A minibinder against a bacterial hemerythrin domain protein

An aspartate stood on a loop at the edge of the site, its charged side chain next to a largely nonpolar patch of proline, phenylalanine, valine, tryptophan and methionine. This surface belonged to the target, a hemerythrin domain-containing protein from bacteria. Every structure and outcome described here was computed, and none was measured in a laboratory.

Target sequence: MTDMQKVDPEKYAAVADNFVYVHRALRRDLDRIIDGGEELFQSDFPRFARILEKHSELEDQLFFPALEERAPGITRESDDQHQQVETLVADLATGKCNDTAKSLLQLRELLHSHLEEEEQKVMPAMMDHFEAAEIWALDGRIMEFCSPEFMQEMLPWWFEHIVAEDRVCVAQNMAVGVPADFLPVLCQWIAAGLTESEWAELTEKVPALKIPTPS

Starting binder sequence: MTKEQLLELVDALRRAGYEFKSDEEDLENIDEVDIVDLYFENTESGRRITVEYDSKKKSASMTFEKIEN

Predicted complex (target, then binder):
């Protein structure tokens, strides 16, 4: 629901990329892979797995330690769920599952439950225990954990798998949180995930993404 | 990260206003050394980006820093 967004829009904007918009893309991509059968599993599940692993690592290395200092114990269940998800993803990725379709449905149920735990408990705790500026400072450190190769893969995937209004929200957050002289680099990767009309619509609504063309 | 993906990153940095400060031969010969540091500076913003490329691992990392005044 959007109750947290209405109560504290500034803090919500700071947490939403990681805890709402990445989560929506993960849910959509997994559903698409499940619906697409064996061929799509073979071609696209490895990318899904890499992105999910990095998302969980980012939480484990950046957000959860900061939150645990202020609210000890609040991330324990999510940490346990990261391990359960990792095990099942590894079994799927290495062909150790007897019934791939059944295991994908098990992963979906486990992942949805895990993402809901974060959205219902971890995200509100972040908003309760931090000022917005502190959350933005954590967000500013995300790039310390992301290689250029990962960003080139993740950003087009992310924008492809969220809806137009979510794209506007994420882009507005990036314009606030990303150094202005680096934002054009990221925009090139974002645009690779969108059609020309989708990119045009996004940049009309978020003019900060328009890259001046040097000549 | 392939050499082609690395070159796309270099082009993206140049389009964003970063001047390439390393030797072009280092970029052309990227696969001939184990580890190469590629330097980019934007004097208008006062930032420096270092891209470290490991040709054996086919991986890159980026470091962001302020240009000293």
């Amino acid at each position: 629901m959007t109750d947290m967004q209405k109560v504290d829009p500034e803090k919500y904007a700071a947490v939403a990329d990681n805890f709402v918009y990445v989560h929506r893309a993960l849910r959509r991509d997994l559903d698409r892979i499940i619906d697409g059968g064996e061929e799509l599993f073979q071609s696209d599940f490895p990318r899904f797995a890499r992105i999910l692993e990095k998302h969980s690592e980012l939480e484990d290395q950046l957000f959860f330690p900061a939150l645990e200092e202020r609210a000890p114990g609040i991330t324990r269940e999510s940490d346990d769920q990261h391990q359960q998800v990792e095990t099942l993803v590894a079994d799927l990725a290495t062909g150790k599952c007897n019934d791939t379709a059944k295991s994908l449905l098990q992963l979906r149920e486990l992942l949805h439950s895990h993402l809901e735990e974060e959205e219902q408990k971890v995200m509100p705790a972040m908003m309760d225990h931090f000022e917005a500026a502190e959350i933005w400072a954590l967000d500013g450190r995300i790039m310390e954990f992301c290689s250029p190769e990962f960003m080139q893969e993740m950003l087009p995937w992310w924008f492809e798998h969220i809806v137009a209004e979510d794209r506007v929200c994420v882009a507005q957050n990036m314009a606030v949180g990303v150094p202005a002289d680096f934002l054009p680099v990221l925009c090139q990767w974002i645009a690779a995930g969108l059609t020309e009309s989708e990119w045009a619509e996004l940049t009309e609504k978020v003019p900060a993404l328009k890259i001046p063309t040097p000549s | 990260m392939t050499k082609e993906q690395l070159l796309e990153l270099v082009d993206a940095l140049r389009r964003a206003g970063y001047e390439f400060k390393s030797d072009e031969e280092d970029l052309e010969n990227i696969d001939e050394v184990d580890i190469v540091d590629l330097y980019f500076e934007n004097t208008e913003s006062g930032r420096r980006i270092t891209v470290e490329y490991d040709s054996k691992k086919k991986s890159a990392s980026m470091t962001f820093e302020k240009i000293e005044n």

The binder had 69 residues, so all higher residue numbers below belong to the target. Its first helix lay against the target's Pro148, Pro184, Val185 and Trp189, while two strands covered Phe182 and its surroundings. Binder residues Tyr18, Ser45 and Arg47 gathered around the aspartate, Asp181. At each step, mutations were made in the parent, meaning the best design so far, and the variant was compared with it.

The first step put serine in place of Arg15 and lysine in place of Tyr18. Arg15, on the helix, had hydrogen-bonded to the target's Gln188, and Tyr18, in a loop, had rested against Asp181 and hydrogen-bonded to it. Computed binding went down. The variant could not be placed on the target with confidence, so its contacts were unknown, though serine was probably too short to reach as arginine had.

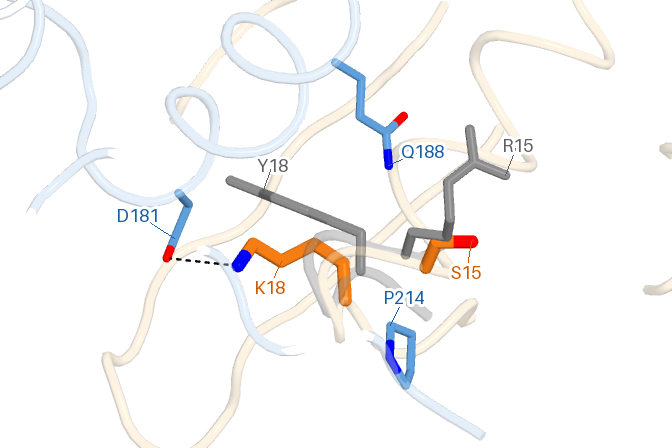
Serine in place of Arg15 and lysine in place of Tyr18, with old side chains gray, new ones orange, and target residues, including Asp181 and Gln188, blue. Throughout, dashed lines are the polar contacts of just the one model drawn; the discussion ignores those that don't recur across predictions.

Next came threonine in place of Ala16 and tyrosine in place of Phe64. The helix residue Ala16 had touched the target's Pro184, while Phe64, on the third strand, had lain against Met143 and Phe182. The predicted effect was negative, and no reliable arrangement of the complex emerged. Each mutation brought a hydroxyl group to a nonpolar contact, and either could have been responsible.

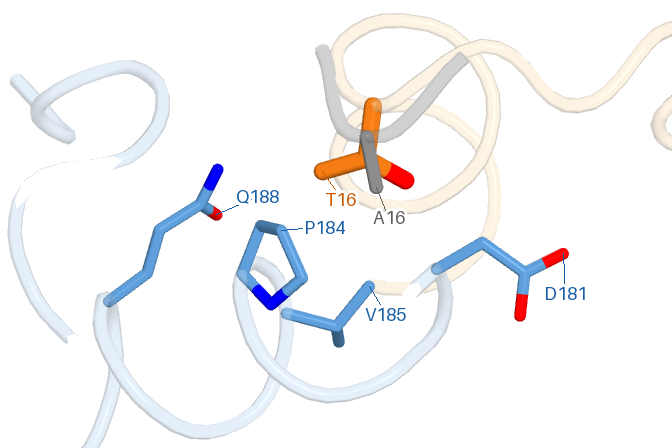
Threonine in place of Ala16, with target residues Asp181, Pro184, Val185 and Gln188.

The third step introduced phenylalanine in place of Leu9 and serine in place of Ala60. From the helix, Leu9 had met the target's Pro148 and Trp189, and from the third strand, Ala60 had met Pro148. This variant outperformed the starting design in silico and became the parent. Phe9 kept the leucine's partners and added Val185, while Ser60 hydrogen-bonded to Glu149 through both backbone and side chain. Fuller coverage of the nonpolar patch, the new polar attachment, or both could explain the gain.

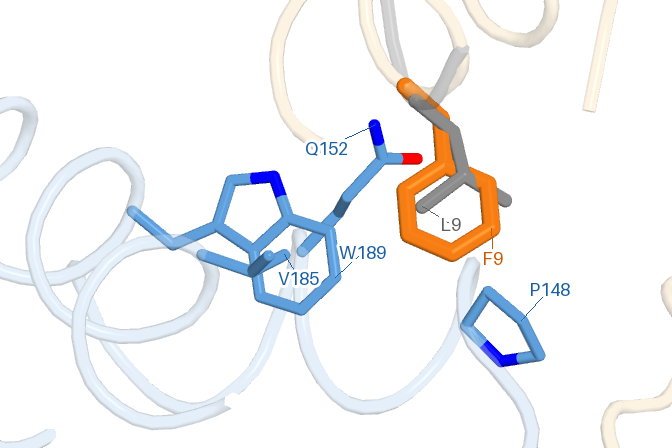
Phenylalanine in place of Leu9, with target residues Pro148, Val185 and Trp189.

The new parent received threonine in place of Ser45 and phenylalanine in place of Met62. Ser45, in a loop, had hydrogen-bonded to the target's Asp181, and Met62, on the third strand, had contacted Pro148 and Phe182. The pair was expected to reduce affinity. Thr45 preserved the serine's interactions, and Phe62 reached Met143, Ser147 and Met151 as well as the methionine's partners. The contacts offered no clear explanation, although a rigid ring may have fitted less comfortably than a flexible chain.

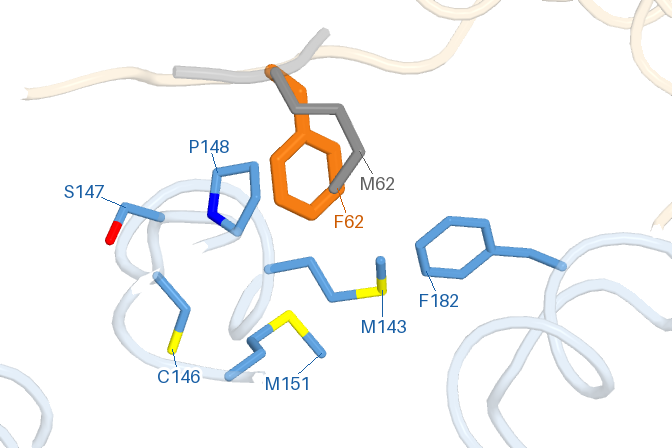
Phenylalanine in place of Met62, with target residues Met143, Ser147, Pro148, Met151 and Phe182.

In the fifth step, glutamine in place of Met1 was combined with tyrosine in place of Leu13. The binder's terminal methionine had leaned on Pro148 and Glu149, and Leu13, on the helix, had touched Phe182. Computed binding went down sharply, leaving the binder's position uncertain. Both replacements were more polar, and tyrosine may also have been too bulky for the space beside Phe182.

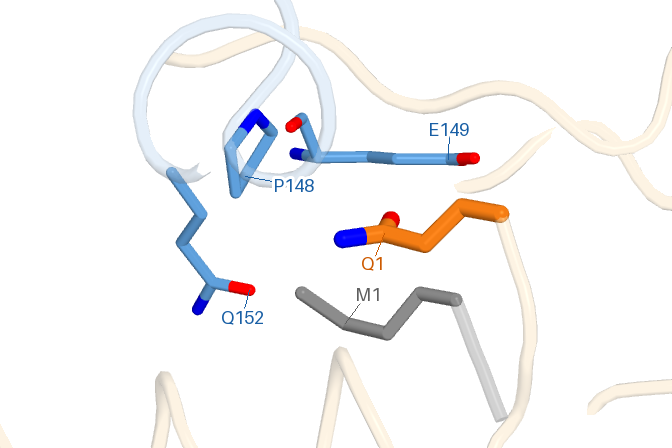
Glutamine in place of Met1, with target residues Pro148, Glu149 and Gln152.

Leucine in place of Met1 was then paired with tyrosine in place of Phe64, altering the binder's contacts with Pro148 and Glu149 and with Met143 and Phe182, respectively. The variant underperformed in silico. Leu1 retained only Glu149. Tyr64 left the phenylalanine's partners for Pro179 and Asp181, hydrogen-bonding to the latter, while the binder's Arg47 lost both its salt bridge to Asp181 and its contact with Pro179. The new hydroxyl appeared to compete with arginine for the aspartate, illustrating how an added hydrogen bond can displace existing interactions.

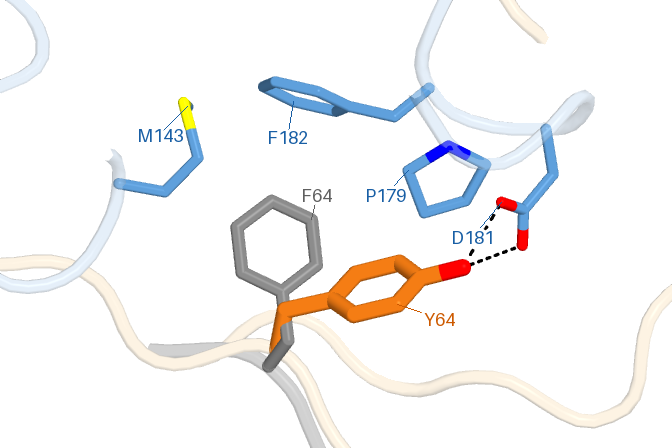
Tyrosine in place of Phe64, with target residues Met143, Pro179, Asp181 and Phe182.

The seventh step tried tyrosine in place of Phe9 and asparagine in place of Tyr18. Phe9 had nestled among the target's Pro148, Val185 and Trp189, and Tyr18 had bonded to Asp181. The predicted effect was strongly negative, with no dependable model of the complex. Burying a hydroxyl in the nonpolar patch may have been costly, and the shorter asparagine may have failed to reach the aspartate.

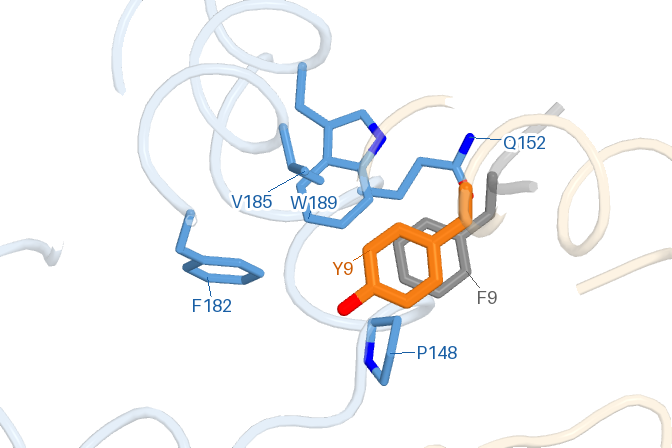
Tyrosine in place of Phe9, with target residues Pro148, Phe182, Val185 and Trp189.

Two helix neighbors changed next, with glutamine in place of Arg15 and arginine in place of Ala16. Arg15 had hydrogen-bonded to the target's Gln188, whereas Ala16 had only grazed Asp181, Pro184, Val185 and Thr213. These mutations were expected to reduce affinity greatly. How the variant would sit was unresolved, but a long, charged side chain plausibly crowded a space that had held only a methyl group.

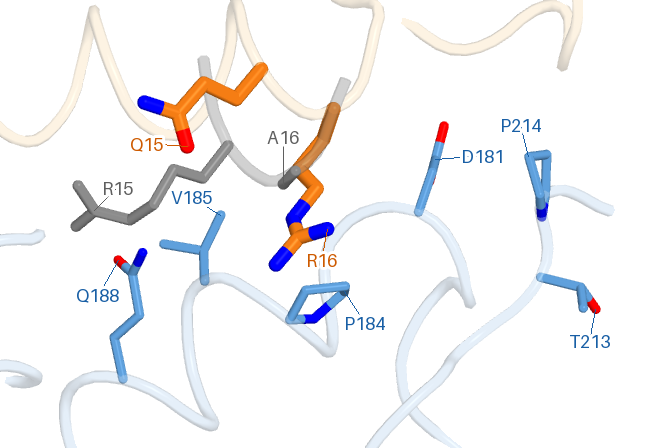
Arginine in place of Ala16 and glutamine in place of Arg15, with target residues Asp181, Pro184, Val185 and Gln188.

The ninth step put glutamine in place of Phe9 and leucine in place of Ile49. The ring of Phe9 had covered the target's Pro148, Val185 and Trp189, and Ile49, on the second strand, had pressed against Phe182. The design underperformed badly in silico and had no convincing placement. Trading an aromatic ring for a polar amide seemed the likelier cause, although the altered branching at position 49 could have contributed.

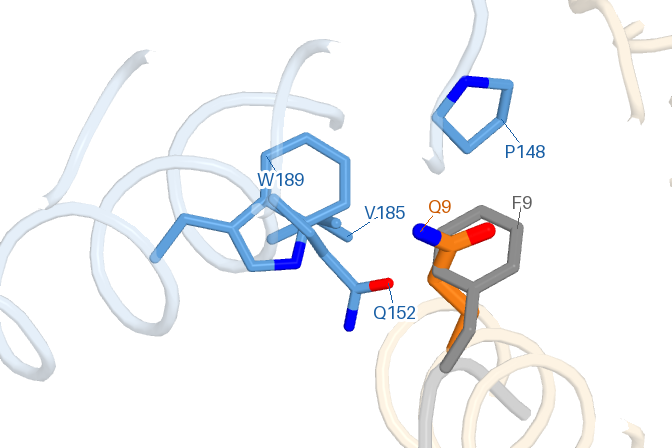
Glutamine in place of Phe9, with target residues Pro148, Gln152, Val185 and Trp189.

Asparagine in place of Tyr18 returned in the tenth step, alongside lysine in place of Met62. In the parent, Tyr18 had engaged the target's Asp181, and Met62 had lain against Pro148 and Phe182. Computed binding went down steeply, and new contacts could not be assigned reliably. Lysine resembles methionine in length and flexibility, but its charge would be poorly accommodated among nonpolar residues, possibly compounding the loss of the tyrosine.

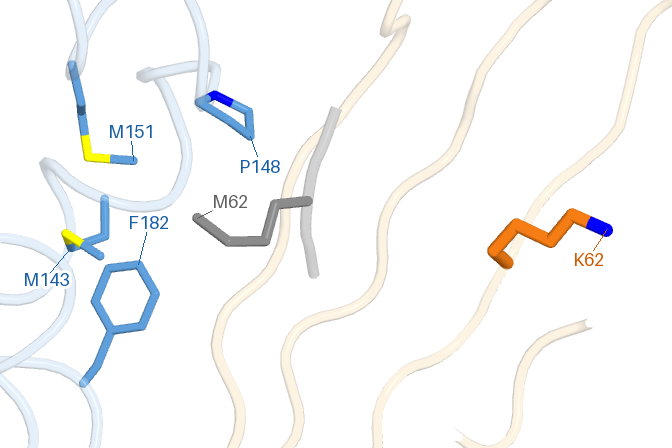
Lysine in place of Met62, overlaid on the parent's pose, with target residues Met143, Pro148, Met151 and Phe182.

The eleventh step combined leucine in place of Ala12 with threonine in place of Ser45. Ala12, on the helix, had made only glancing contact with the target's Val185 and Gln188, and Ser45 had bonded to Asp181. The predicted effect was strongly positive, and both mutations were carried forward. Leu12 settled against Val185, Gln188 and Trp189, while Thr45 kept the bond to Asp181. Elsewhere in the binder, Asn42 gained a hydrogen bond to Asp181 and Arg15 lost its bond to Gln188. Leucine plausibly filled space that alanine had left empty, but its contribution was not separated from that of threonine.

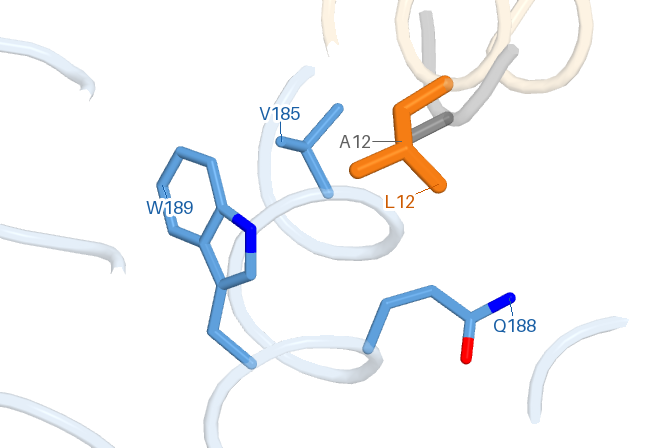
Leucine in place of Ala12, with target residues Val185, Gln188 and Trp189.

This parent was given leucine in place of Phe20 and phenylalanine in place of Met62. The loop residue Phe20 had no persistent contact with the target, while Met62 still met Pro148 and Phe182. The variant underperformed by a wide margin in silico. Leu20 made no lasting contact either, and Phe62 again added Met143, Ser147 and Met151. The ring may have strained the fit, or removing Phe20 may have disturbed the binder's own fold.

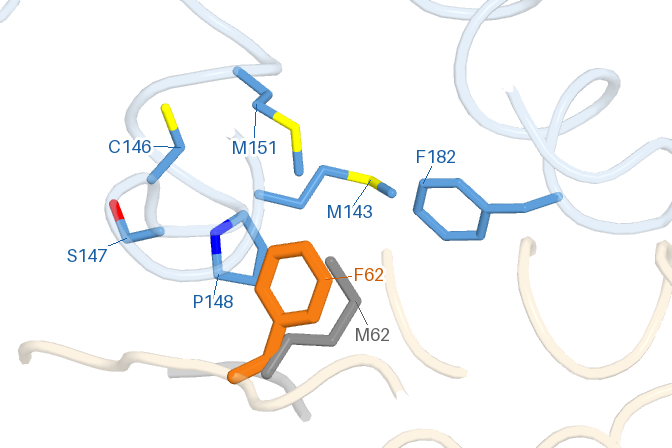
Phenylalanine in place of Met62, shown beside the target's Met143, Ser147, Pro148, Met151 and Phe182.

Threonine in place of Phe9 and tyrosine in place of Lys58 followed. Phe9 by then touched the target's Pro148, Phe182, Val185 and Trp189, whereas Lys58, on the third strand, only brushed Glu149. The combination was expected to reduce affinity substantially, and the modelled complex was too uncertain to interpret. Threonine probably could not span the patch as the ring had, though losing a positive charge near Glu149 may also have mattered.

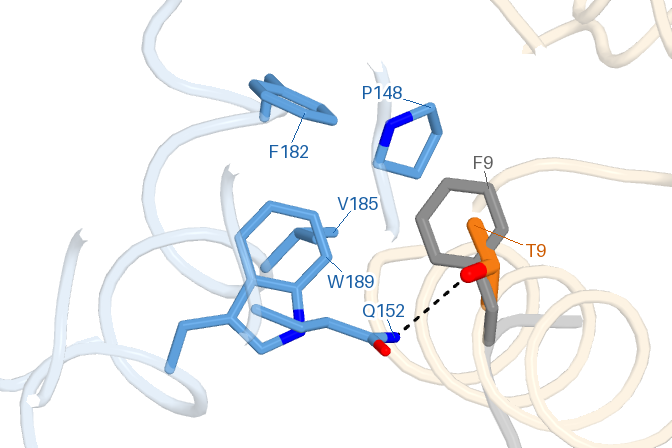
Threonine in place of Phe9, with target residues Pro148, Phe182, Val185 and Trp189.

The fourteenth step introduced phenylalanine in place of Tyr18 and isoleucine in place of Asp37. Tyr18 had both touched and hydrogen-bonded to the target's Asp181, while Asp37, on the first strand, had no regular partner on the target. Computed binding was essentially unchanged, and the parent was retained. Phe18 still rested against Asp181 without the hydrogen bond, and Ile37 remained unengaged. This suggested that the ring at position 18 mattered more than its hydroxyl, consistent with the losses in variants carrying lysine or asparagine there.

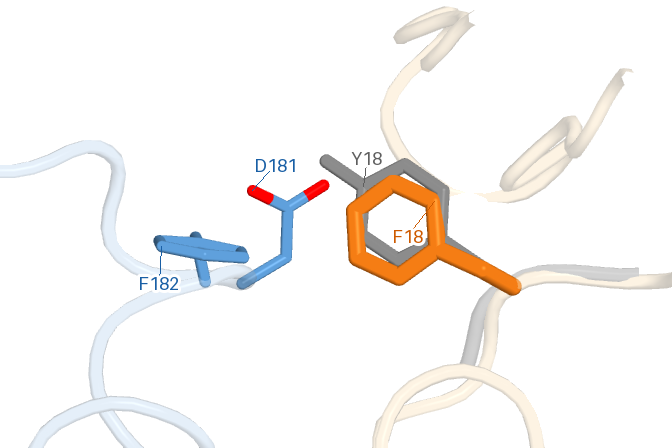
Phenylalanine in place of Tyr18, with target residues Asp181 and Phe182.

Phenylalanine in place of Met62 was next accompanied by glutamine in place of Glu68. Met62 had contacted the target's Pro148 and Phe182, and Glu68, near the binder's end, had formed no stable contact. The predicted effect was markedly negative. Phe62 touched Pro148, Met151 and Phe182, while Gln68 found no partner. Having now fared poorly with three different companion mutations, phenylalanine at position 62 was the probable cause, despite reaching more of the target.

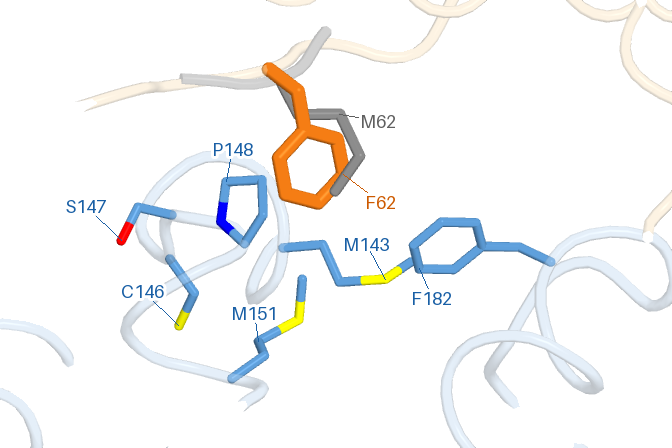
Phenylalanine in place of Met62, shown with the target's Pro148, Met151 and Phe182.

The sixteenth step put glycine in place of Glu65 and proline in place of Lys66. Both original residues lay on the third strand, and neither had touched the target consistently. The variant outperformed the parent in silico and replaced it. The new residues made no sustained target contacts either, so direct interactions did not explain the result. Glycine and proline have unusual backbone preferences and may have adjusted the strand just beyond Phe64.

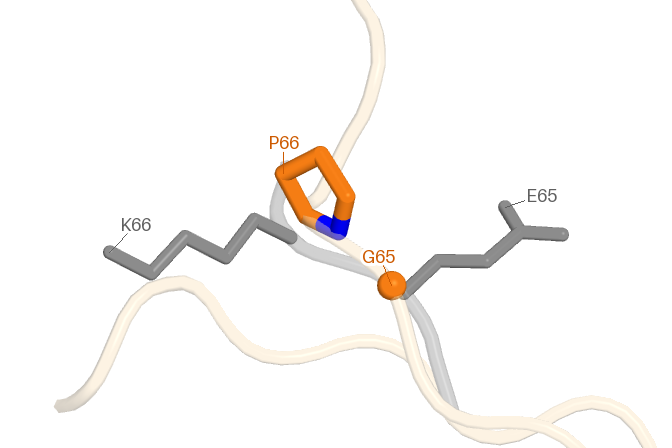
Glycine in place of Glu65 and proline in place of Lys66, with no target residue near enough to be drawn.

That variant was the best design overall. It carried Phe9, Leu12, Thr45, Ser60, Gly65 and Pro66 as its changes, far outperformed the starting binder in silico, and had a confidently predicted interface.

Final binder sequence: MTKEQLLEFVDLLRRAGYEFKSDEEDLENIDEVDIVDLYFENTETGRRITVEYDSKKKSSSMTFGPIEN

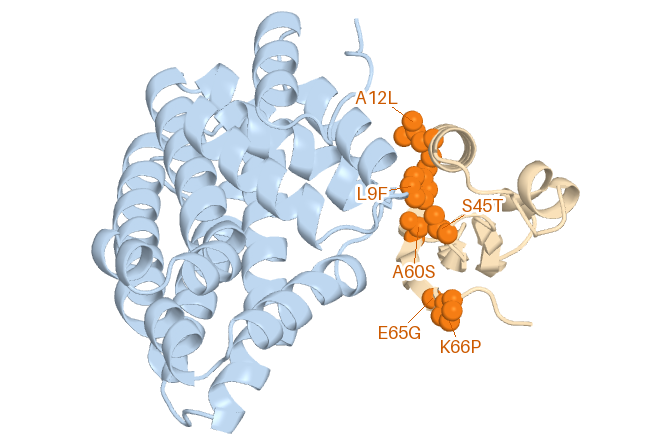
The whole final complex, with the target pale blue, the binder pale orange, and side chains that differ from the start as orange spheres.

The predictions favored nonpolar side chains of suitable size over the target's Pro148, Phe182, Val185 and Trp189. On the binder's helix, this meant phenylalanine at position 9 and leucines at 12 and 13, with a small alanine at 16 beside Pro184. On the strands, it meant Ile49, a flexible methionine at 62 and phenylalanine at 64. Polar groups were favored at the acidic margins, where Ser60 met the target's Glu149 and where Asn42, Thr45 and Arg47 surrounded Asp181, joined by an aromatic ring at 18. Although the mutations always came in pairs, the predictions argued against polar residues at 9, bulk at 16, loss of the ring at 18, phenylalanine or lysine at 62, and a hydroxyl at 64 that could compete with Arg47 for the aspartate.